The target was a reverse transcriptase zinc-binding domain-containing protein from Triticum urartu, and the binder a 69-residue minibinder.

Target sequence: RHWRSPLEDNTCPLCHAQAREDIDHLFFTCQFSSRVWNYLQIQWLACLSPSECLIAASKSFGQPFFKEVVYLATWNVWLLRNGRIFRNERPTFATWRRNFIHDITLLSHRFKP

Starting binder sequence: NEDIEELMAFFKLMEAFARAESNGISPSVLSELIEQAKKAIKRFPGSPMLKLMLEELEKMKKALEEEEQ

This is the structural model for those sequences.
């Protein structure tokens, strides 16, 4: 048991706001994640459920690869969160963007069959 | 809406990890998360992201077990 939470109750490791550890905060309302979605020009409607928000955003996105874009965006947020918690690394948007663009570039080569 | 269901399974795993992390991560907690990830992969066997998440969880468990030794 070498891993302890670096956070007091309700404190987000990415944006440092007091917020619950749930899907709504981690990916939709967190200030760090909001910069991510603004960069991708994905807007979440004020929906009651995360699945309804995903459905609406997918329709508004109107292009292929919505699932993959959201996957890689949230995957890289999750990895930065882990780096903050377990390795005391500083999570920055620039690092997220570099990693995301790297992952998207690799993925685009796989969709050229 | 299979794509949305797959994304929700992925998000639920991330949420479960975050909640477990705030209370302290142990090898037994990681085993529970790994089983949840395996169940999600059975529902979505073509998902590379769920497989990557499983691999990350297994790496974390192995690292934590080595530190306890």
């Amino acid at each position: 048991r070498h891993w302890r939470s670096p956070l007091e109750d309700n404190t987000c490791p990415l944006c440092h706001a007091q917020a619950r550890e749930d899907i709504d905060h981690l990916f939709f309302t967190c200030q760090f994640s909001s910069r991510v979605w603004n960069y991708l020009q994905i807007q979440w409607l004020a929906c009651l459920s995360p699945s309804e928000c995903l459905i609406a955003a997918s329709k508004s996105f109107g292009q292929p690869f919505f699932k993959e874009v959201v996957y890689l965006a949230t995957w890289n947020v999750w990895l930065l969160r882990n780096g903050r918690i377990f390795r005391n690394e500083r999570p920055t948007f620039a690092t997220w963007r570099r990693n995301f663009i790297h992952d998207i570039t690799l993925l685009s080569h796989r969709f050229k069959p | 809406n299979e794509d949305i269901e797959e994304l929700m399974a992925f998000f639920k795993l991330m949420e479960a990890f975050a909640r477990a992390e705030s209370n302290g991560i142990s090898p037994s907690v990681l085993s529970e998360l790994i089983e949840q990830a395996k169940k999600a992969i059975k529902r979505f066997p073509g998902s590379p992201m769920l497989k990557l998440m499983l691999e990350e969880l297994e790496k974390m468990k192995k690292a934590l077990e080595e530190e306890e030794q």

The site was mostly helical. The binder's first helix lay across a hydrophobic surface that included target Ile23, Phe27, Leu54, Val70, Tyr71, Trp75 and Trp78, with Lys67 toward one end and Arg81 and the Glu21 loop toward the other. Its third helix also rested against Trp75 and Trp78. All structures here were computed, and each change in binding reflects a model's assessment of the predicted interface, not a measurement.

## Round 1: position 52

With p.Leu52Ala, predicted binding was improved. Both side chains touched target Trp75 from the third helix, although neighboring binder Met53 lost its contact with that ring. A methyl group apparently sufficed here, perhaps letting the helix settle more comfortably. This variant became the incumbent, the design to beat.

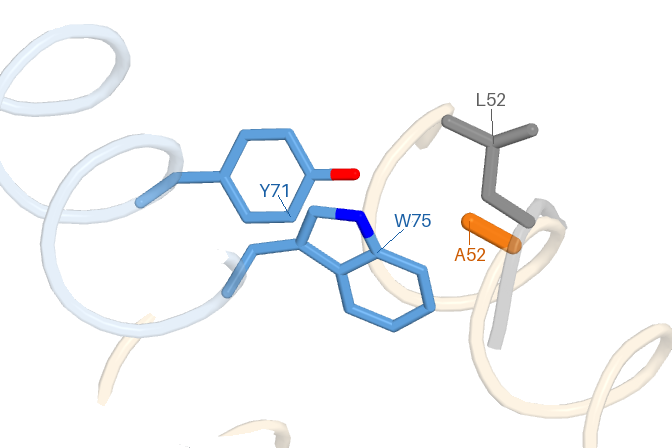
The p.Leu52Ala mutation beside target Tyr71 and Trp75, with the old side chain gray, the new one orange and target residues blue. Only one of the repeated predictions is pictured each time, with dashes for its possible hydrogen bonds; some don't hold up in repeat predictions, and the text doesn't count them.

## Round 2: positions 7 and 67

The pair p.Leu7Asp and p.Glu67Tyr was predicted to be very harmful, and the model could no longer place the binder reliably. Binder Leu7 had nestled among target Leu54, Lys67, Val70 and Tyr71, whereas binder Glu67 had no consistent partner. Burying a carboxylate in that greasy pocket was the likelier problem, though it was not tested alone.

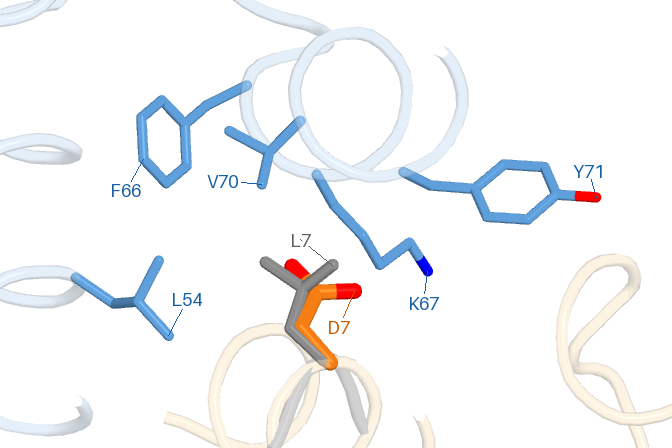
The p.Leu7Asp mutation, overlaid on the earlier pose, with target Leu54, Phe66, Lys67, Val70 and Tyr71.

## Round 3: position 10

Predicted binding was sharply reduced by p.Phe10Tyr. The ring still lay against target Tyr71 and Trp75, and tyrosine added hydrogen bonds to Thr74 and the Trp75 backbone. Elsewhere, binder Glu15 lost its hydrogen bond to the target Ile23 backbone. The new bonds may not have repaid the cost of accommodating a hydroxyl in a snug, nonpolar spot.

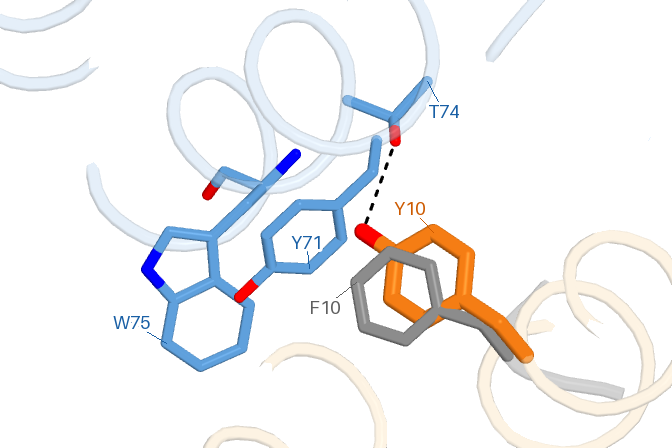
The p.Phe10Tyr mutation with target Tyr71, Thr74 and Trp75.

## Round 4: positions 22 and 64

Carrying p.Ser22Lys and p.Leu64Ala, the binder outperformed the incumbent in silico. Ser22 had only grazed target Asp9, but lysine reached far enough to form a salt bridge with target Glu21 and a hydrogen bond to the Thr11 backbone, despite nearby Arg81. Ala64 gave up leucine's contact with target Trp3. The lysine offered the more obvious explanation, but the mutations were not separated, and both were kept.

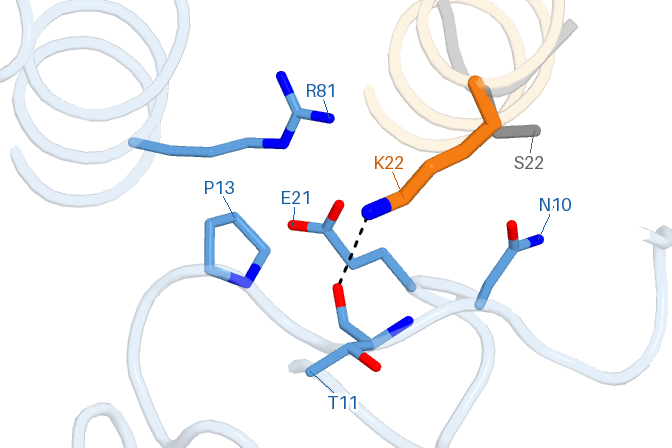
The p.Ser22Lys mutation with target Asn10, Thr11, Pro13, Glu21 and Arg81.

## Round 5: positions 23 and 52

Together, p.Asn23Tyr and p.Ala52Tyr were predicted to diminish binding greatly. Position 23 had no lasting target contact either way, and Tyr52 met only target Trp75, as alanine had. Meanwhile, binder Glu15 and Lys22 lost their hydrogen bonds to the target backbone. Crowding at 52 would fit round 1, although Tyr23 could have contributed.

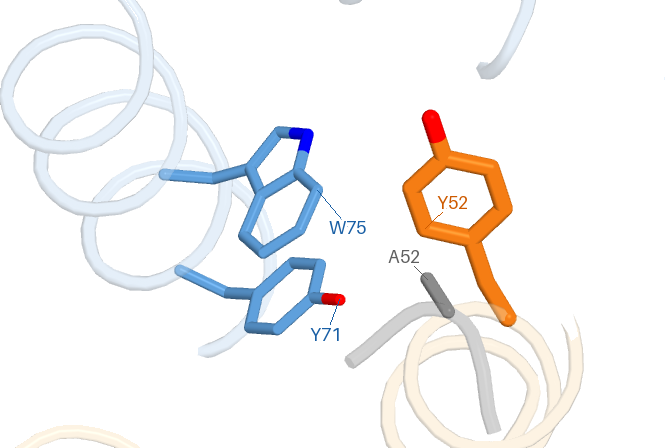
The p.Ala52Tyr mutation with target Tyr71 and Trp75.

## Round 6: position 7

The p.Leu7Met variant was predicted to bind far more weakly. Methionine preserved leucine's contacts with target Leu54, Lys67, Val70 and Tyr71 and even reached Phe66, while binder Glu6 and Met49 shifted their contacts away from Lys67. The contacts did not readily explain so large a loss. Possibly the pocket suited branched leucine better than a longer, more flexible chain.

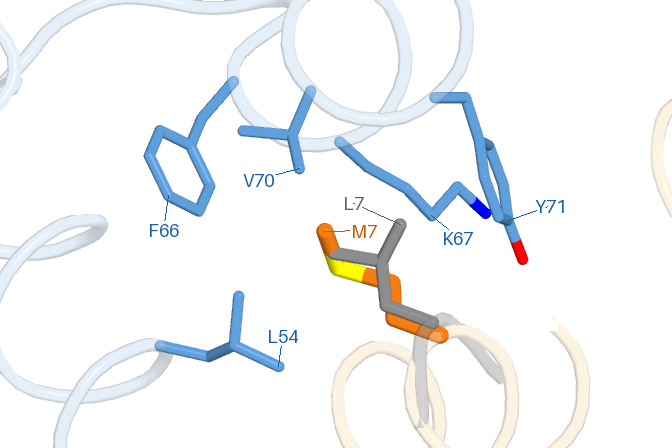
The p.Leu7Met mutation with target Leu54, Phe66, Lys67, Val70 and Tyr71.

## Round 7: positions 8 and 23

Combining p.Met8Phe with p.Asn23Glu gave a variant that underperformed badly in silico. Met8 had stretched over target Pro50, Ser51 and Leu54. Phenylalanine kept Pro50 but traded the others for Ile23, suggesting that a rigid ring could not follow the same surface. Binder Glu23 found no stable partner, and its share of the loss was unknown.

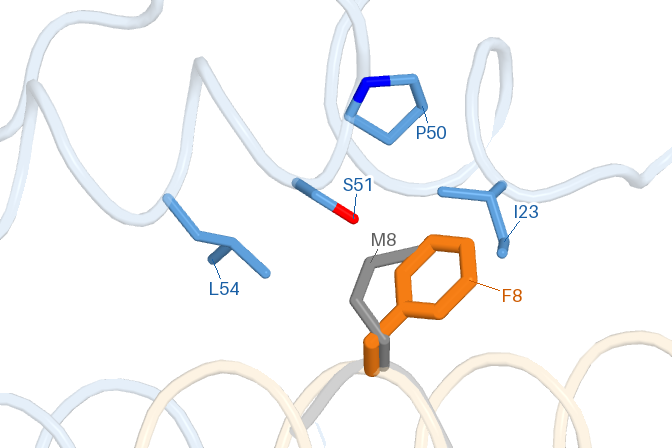
The p.Met8Phe mutation with target Ile23, Pro50, Ser51 and Leu54.

## Round 8: positions 12 and 17

With p.Lys12Arg and p.Phe17Val, predicted binding was reduced. Arginine, like lysine, merely brushed target Ile23. Phe17 had spanned target Trp78, Asn82 and Phe86, but valine reached only Trp78, and binder Lys22 lost its salt bridge and hydrogen bond. Removing the broad aromatic face was the more plausible cause.

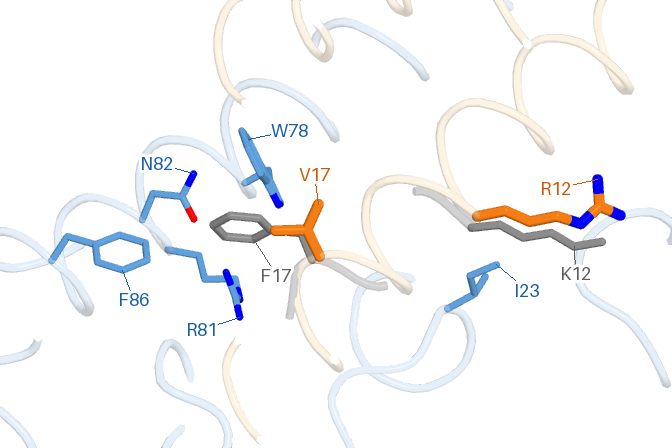
The p.Phe17Val and p.Lys12Arg mutations with target Ile23, Trp78, Arg81, Asn82 and Phe86.

## Round 9: positions 6 and 7

The mutations p.Glu6His and p.Leu7Lys were together predicted to be severely harmful, leaving no trustworthy docked arrangement. They removed the salt bridge from binder Glu6 to target Lys67 and put a positive charge in place of the leucine beside that same lysine. Either could have hurt, but the result echoed round 2, where position 7 was also charged.

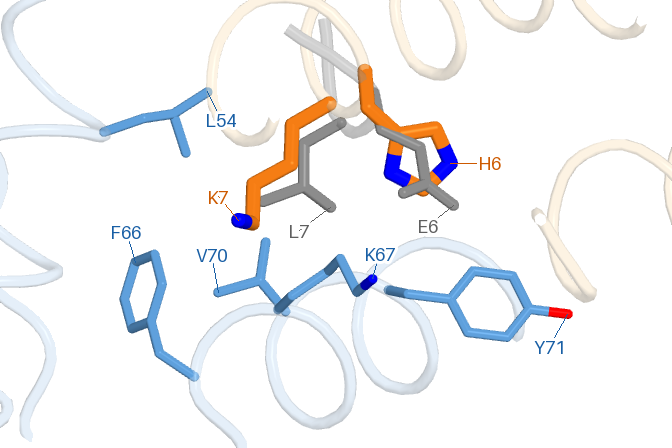
The p.Leu7Lys and p.Glu6His mutations, superimposed on the earlier pose, with target Leu54, Phe66, Lys67, Val70 and Tyr71.

## Round 10: positions 10 and 56

A variant with p.Phe10Leu and p.Glu56Arg was predicted to bind much more weakly. Leu10 held on to target Tyr71 but fell short of Trp75. Arg56 retained glutamate's contacts with target Trp75 and Trp78 and added Leu79, but brought its charge near Arg87. Lost aromatic packing and charge repulsion were both reasonable suspects.

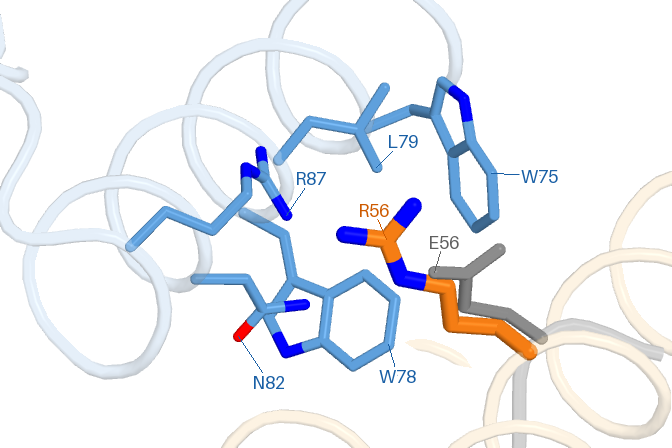
The p.Glu56Arg mutation with target Trp75, Trp78, Leu79, Asn82 and Arg87.

## Round 11: positions 10 and 18

Predicted binding was heavily reduced by p.Phe10Gln with p.Ala18Asp. Gln10 touched target Tyr71 and hydrogen-bonded to Thr74, but lost Trp75. Asp18 exchanged alanine's contact with target Glu21 for a salt bridge to Arg81. Blame could not be divided, although every replacement of Phe10 had now either added polarity or removed the ring, and each such variant had fared poorly.

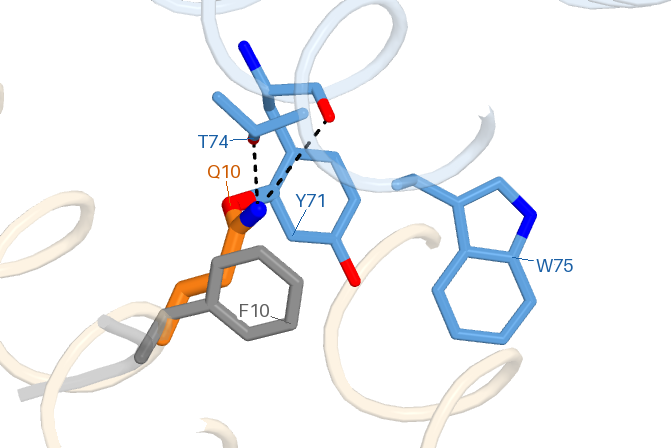
The p.Phe10Gln mutation with target Tyr71, Thr74 and Trp75.

## Round 12: position 18

On its own, p.Ala18Asp was predicted to diminish binding. This time the aspartate lay against target Ile23 and formed no salt bridge, while binder Phe11 lost Ile23 and Met14 lost Thr74. In this setting, an unpaired charge beside a hydrophobic residue probably cost more than it offered.

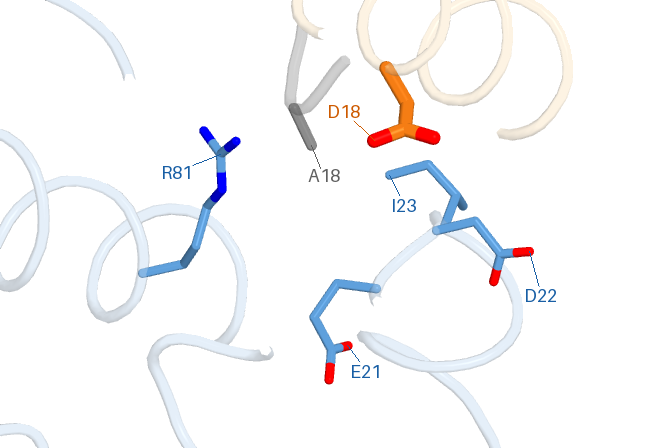
The p.Ala18Asp mutation with target Glu21, Asp22, Ile23 and Arg81.

## Round 13: positions 15 and 17

The variant bearing p.Glu15Tyr and p.Phe17Ile underperformed by a wide margin in silico, and the binder shifted on the target. Tyr15 still touched target Ile23 but lacked glutamate's hydrogen bond to its backbone and the contact with Asp22. Ile17, like valine earlier, kept only target Trp78. Losing both anchors may have let the helix slide.

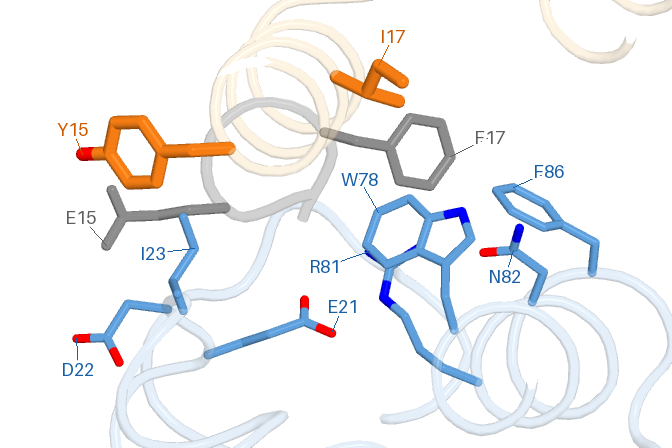
The p.Glu15Tyr and p.Phe17Ile mutations with target Glu21, Asp22, Ile23, Trp78, Arg81, Asn82 and Phe86.

## Round 14: positions 11 and 18

Pairing p.Phe11Leu with p.Ala18Asp was predicted to boost binding greatly. Leu11 kept phenylalanine's contacts with target Ile23, Phe27 and Thr74 and released Leu54 and Val70. Asp18 now formed a salt bridge with target Arg81 and a hydrogen bond to Trp78, though it sat near target Glu21.

Only Leu11 distinguished this variant from round 12, so it made the difference when Asp18 was present. The smaller side chain may have let the helix seat so that the aspartate found its partners. Leu11 was never tested with Ala18, and both mutations entered the incumbent.

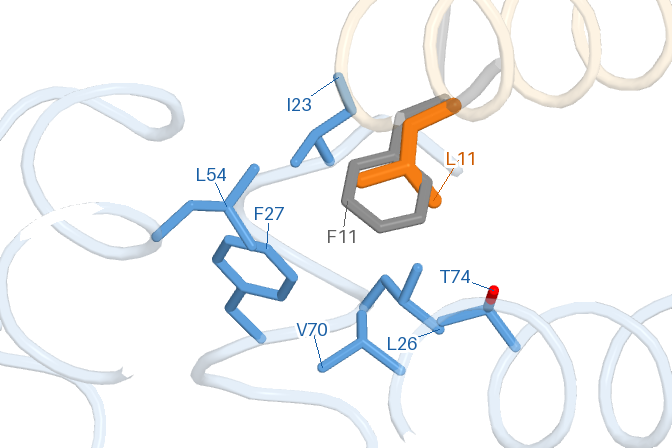
The p.Phe11Leu mutation with target Ile23, Leu26, Phe27, Leu54, Val70 and Thr74.

## Round 15: positions 8 and 18

With p.Met8Leu and the reversion p.Asp18Ala, the binder was predicted to bind more weakly. Leu8 reached target Leu54 but not Pro50 or Ser51. Ala18 returned to target Glu21, giving up the bonds to Arg81 and Trp78. The result was consistent with useful roles for both Met8 and Asp18, without proving either.

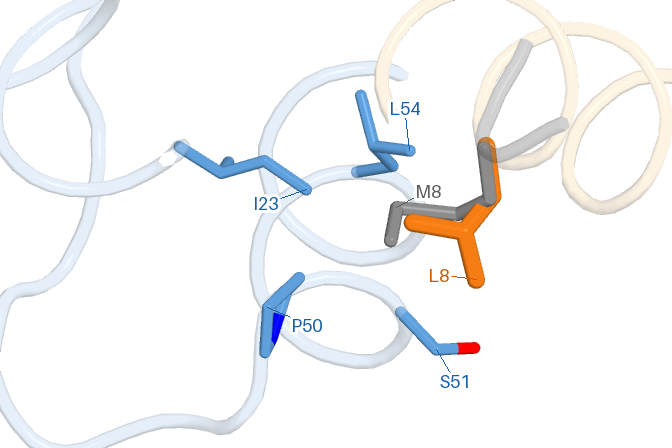
The p.Met8Leu mutation with target Ile23, Pro50, Ser51 and Leu54.

## Round 16: positions 15 and 22

The combination of p.Glu15Gln and p.Lys22Asp was predicted to be harmful. Gln15 stayed against target Asp22 and Ile23 and removed a pairing of like charges, but lost the backbone hydrogen bond. Binder Asp22 formed a salt bridge with target Arg20 in place of lysine's links to Glu21 and Thr11. These gains apparently did not cover the losses.

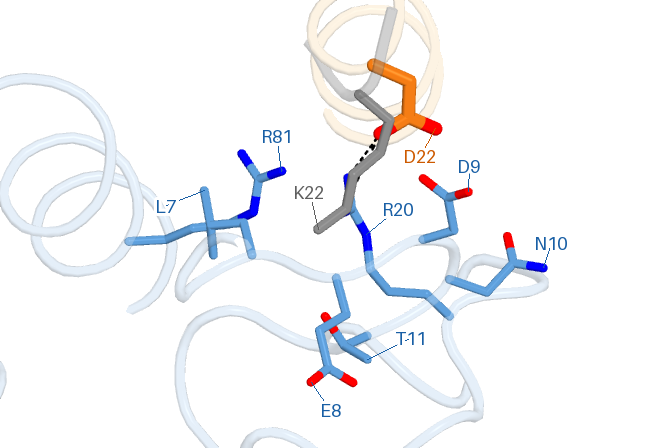
The p.Lys22Asp mutation with target Asp9, Asn10, Thr11, Arg20 and Arg81.

## Round 17: position 7

Predicted binding was drastically reduced by p.Leu7Thr. Threonine touched only target Leu54, leaving Lys67, Val70 and Tyr71, and binder Glu6 lost its packing against Lys67. A short, partly polar side chain presumably left the pocket underfilled.

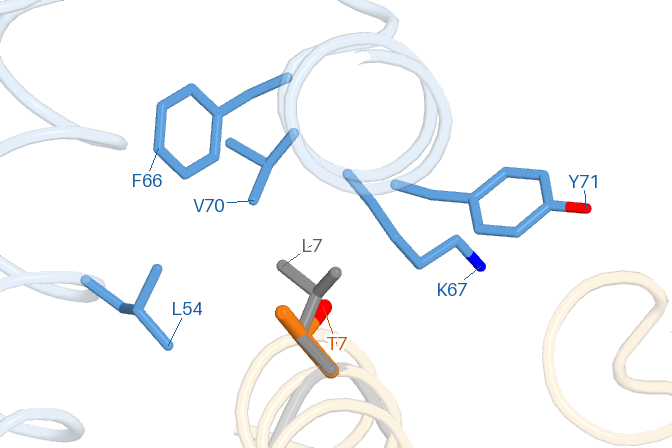
The p.Leu7Thr mutation with target Leu54, Phe66, Lys67, Val70 and Tyr71.

## What the target wanted

The best design came from round 14 and carried p.Phe11Leu, p.Ala18Asp, p.Ser22Lys, p.Leu52Ala and p.Leu64Ala. It far outperformed the start in silico, with a confidently modelled interface.

Final binder sequence: NEDIEELMAFLKLMEAFDRAEKNGISPSVLSELIEQAKKAIKRFPGSPMLKAMLEELEKMKKAAEEEEQ

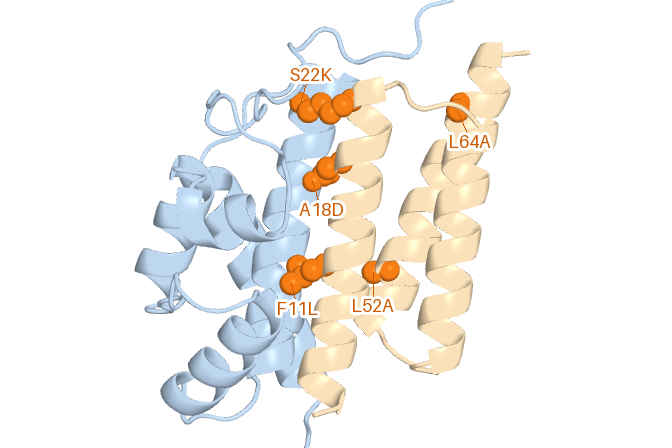
The final complex, with the target pale blue, the binder pale orange and side chains that differ from the start as orange spheres.

The predictions favored a closely fitted hydrophobic stripe along the binder's first helix. The clearest preferences were leucine at 7, in the pocket around target Leu54 and Val70, and phenylalanine at 10, against target Tyr71 and Trp75. Paired mutations suggested a flexible methionine at 8 and an aromatic ring at 17. On the third helix, small alanine at 52 suited target Trp75.

Around that stripe, the favored design placed binder Glu6 by target Lys67, Glu15 at the target Ile23 backbone, and Lys22 between target Glu21 and Thr11. Aspartate at 18, facing target Arg81, was favored only alongside the smaller leucine at 11.

The predictions argued against charged, short or more flexible residues at 7 and polar groups at 10, and more tentatively against bulk at 52, smaller side chains at 17 and a positive charge at 56. Extra contacts alone were a poor guide, since Met7 and Tyr10 both added some and both were predicted to bind far more weakly.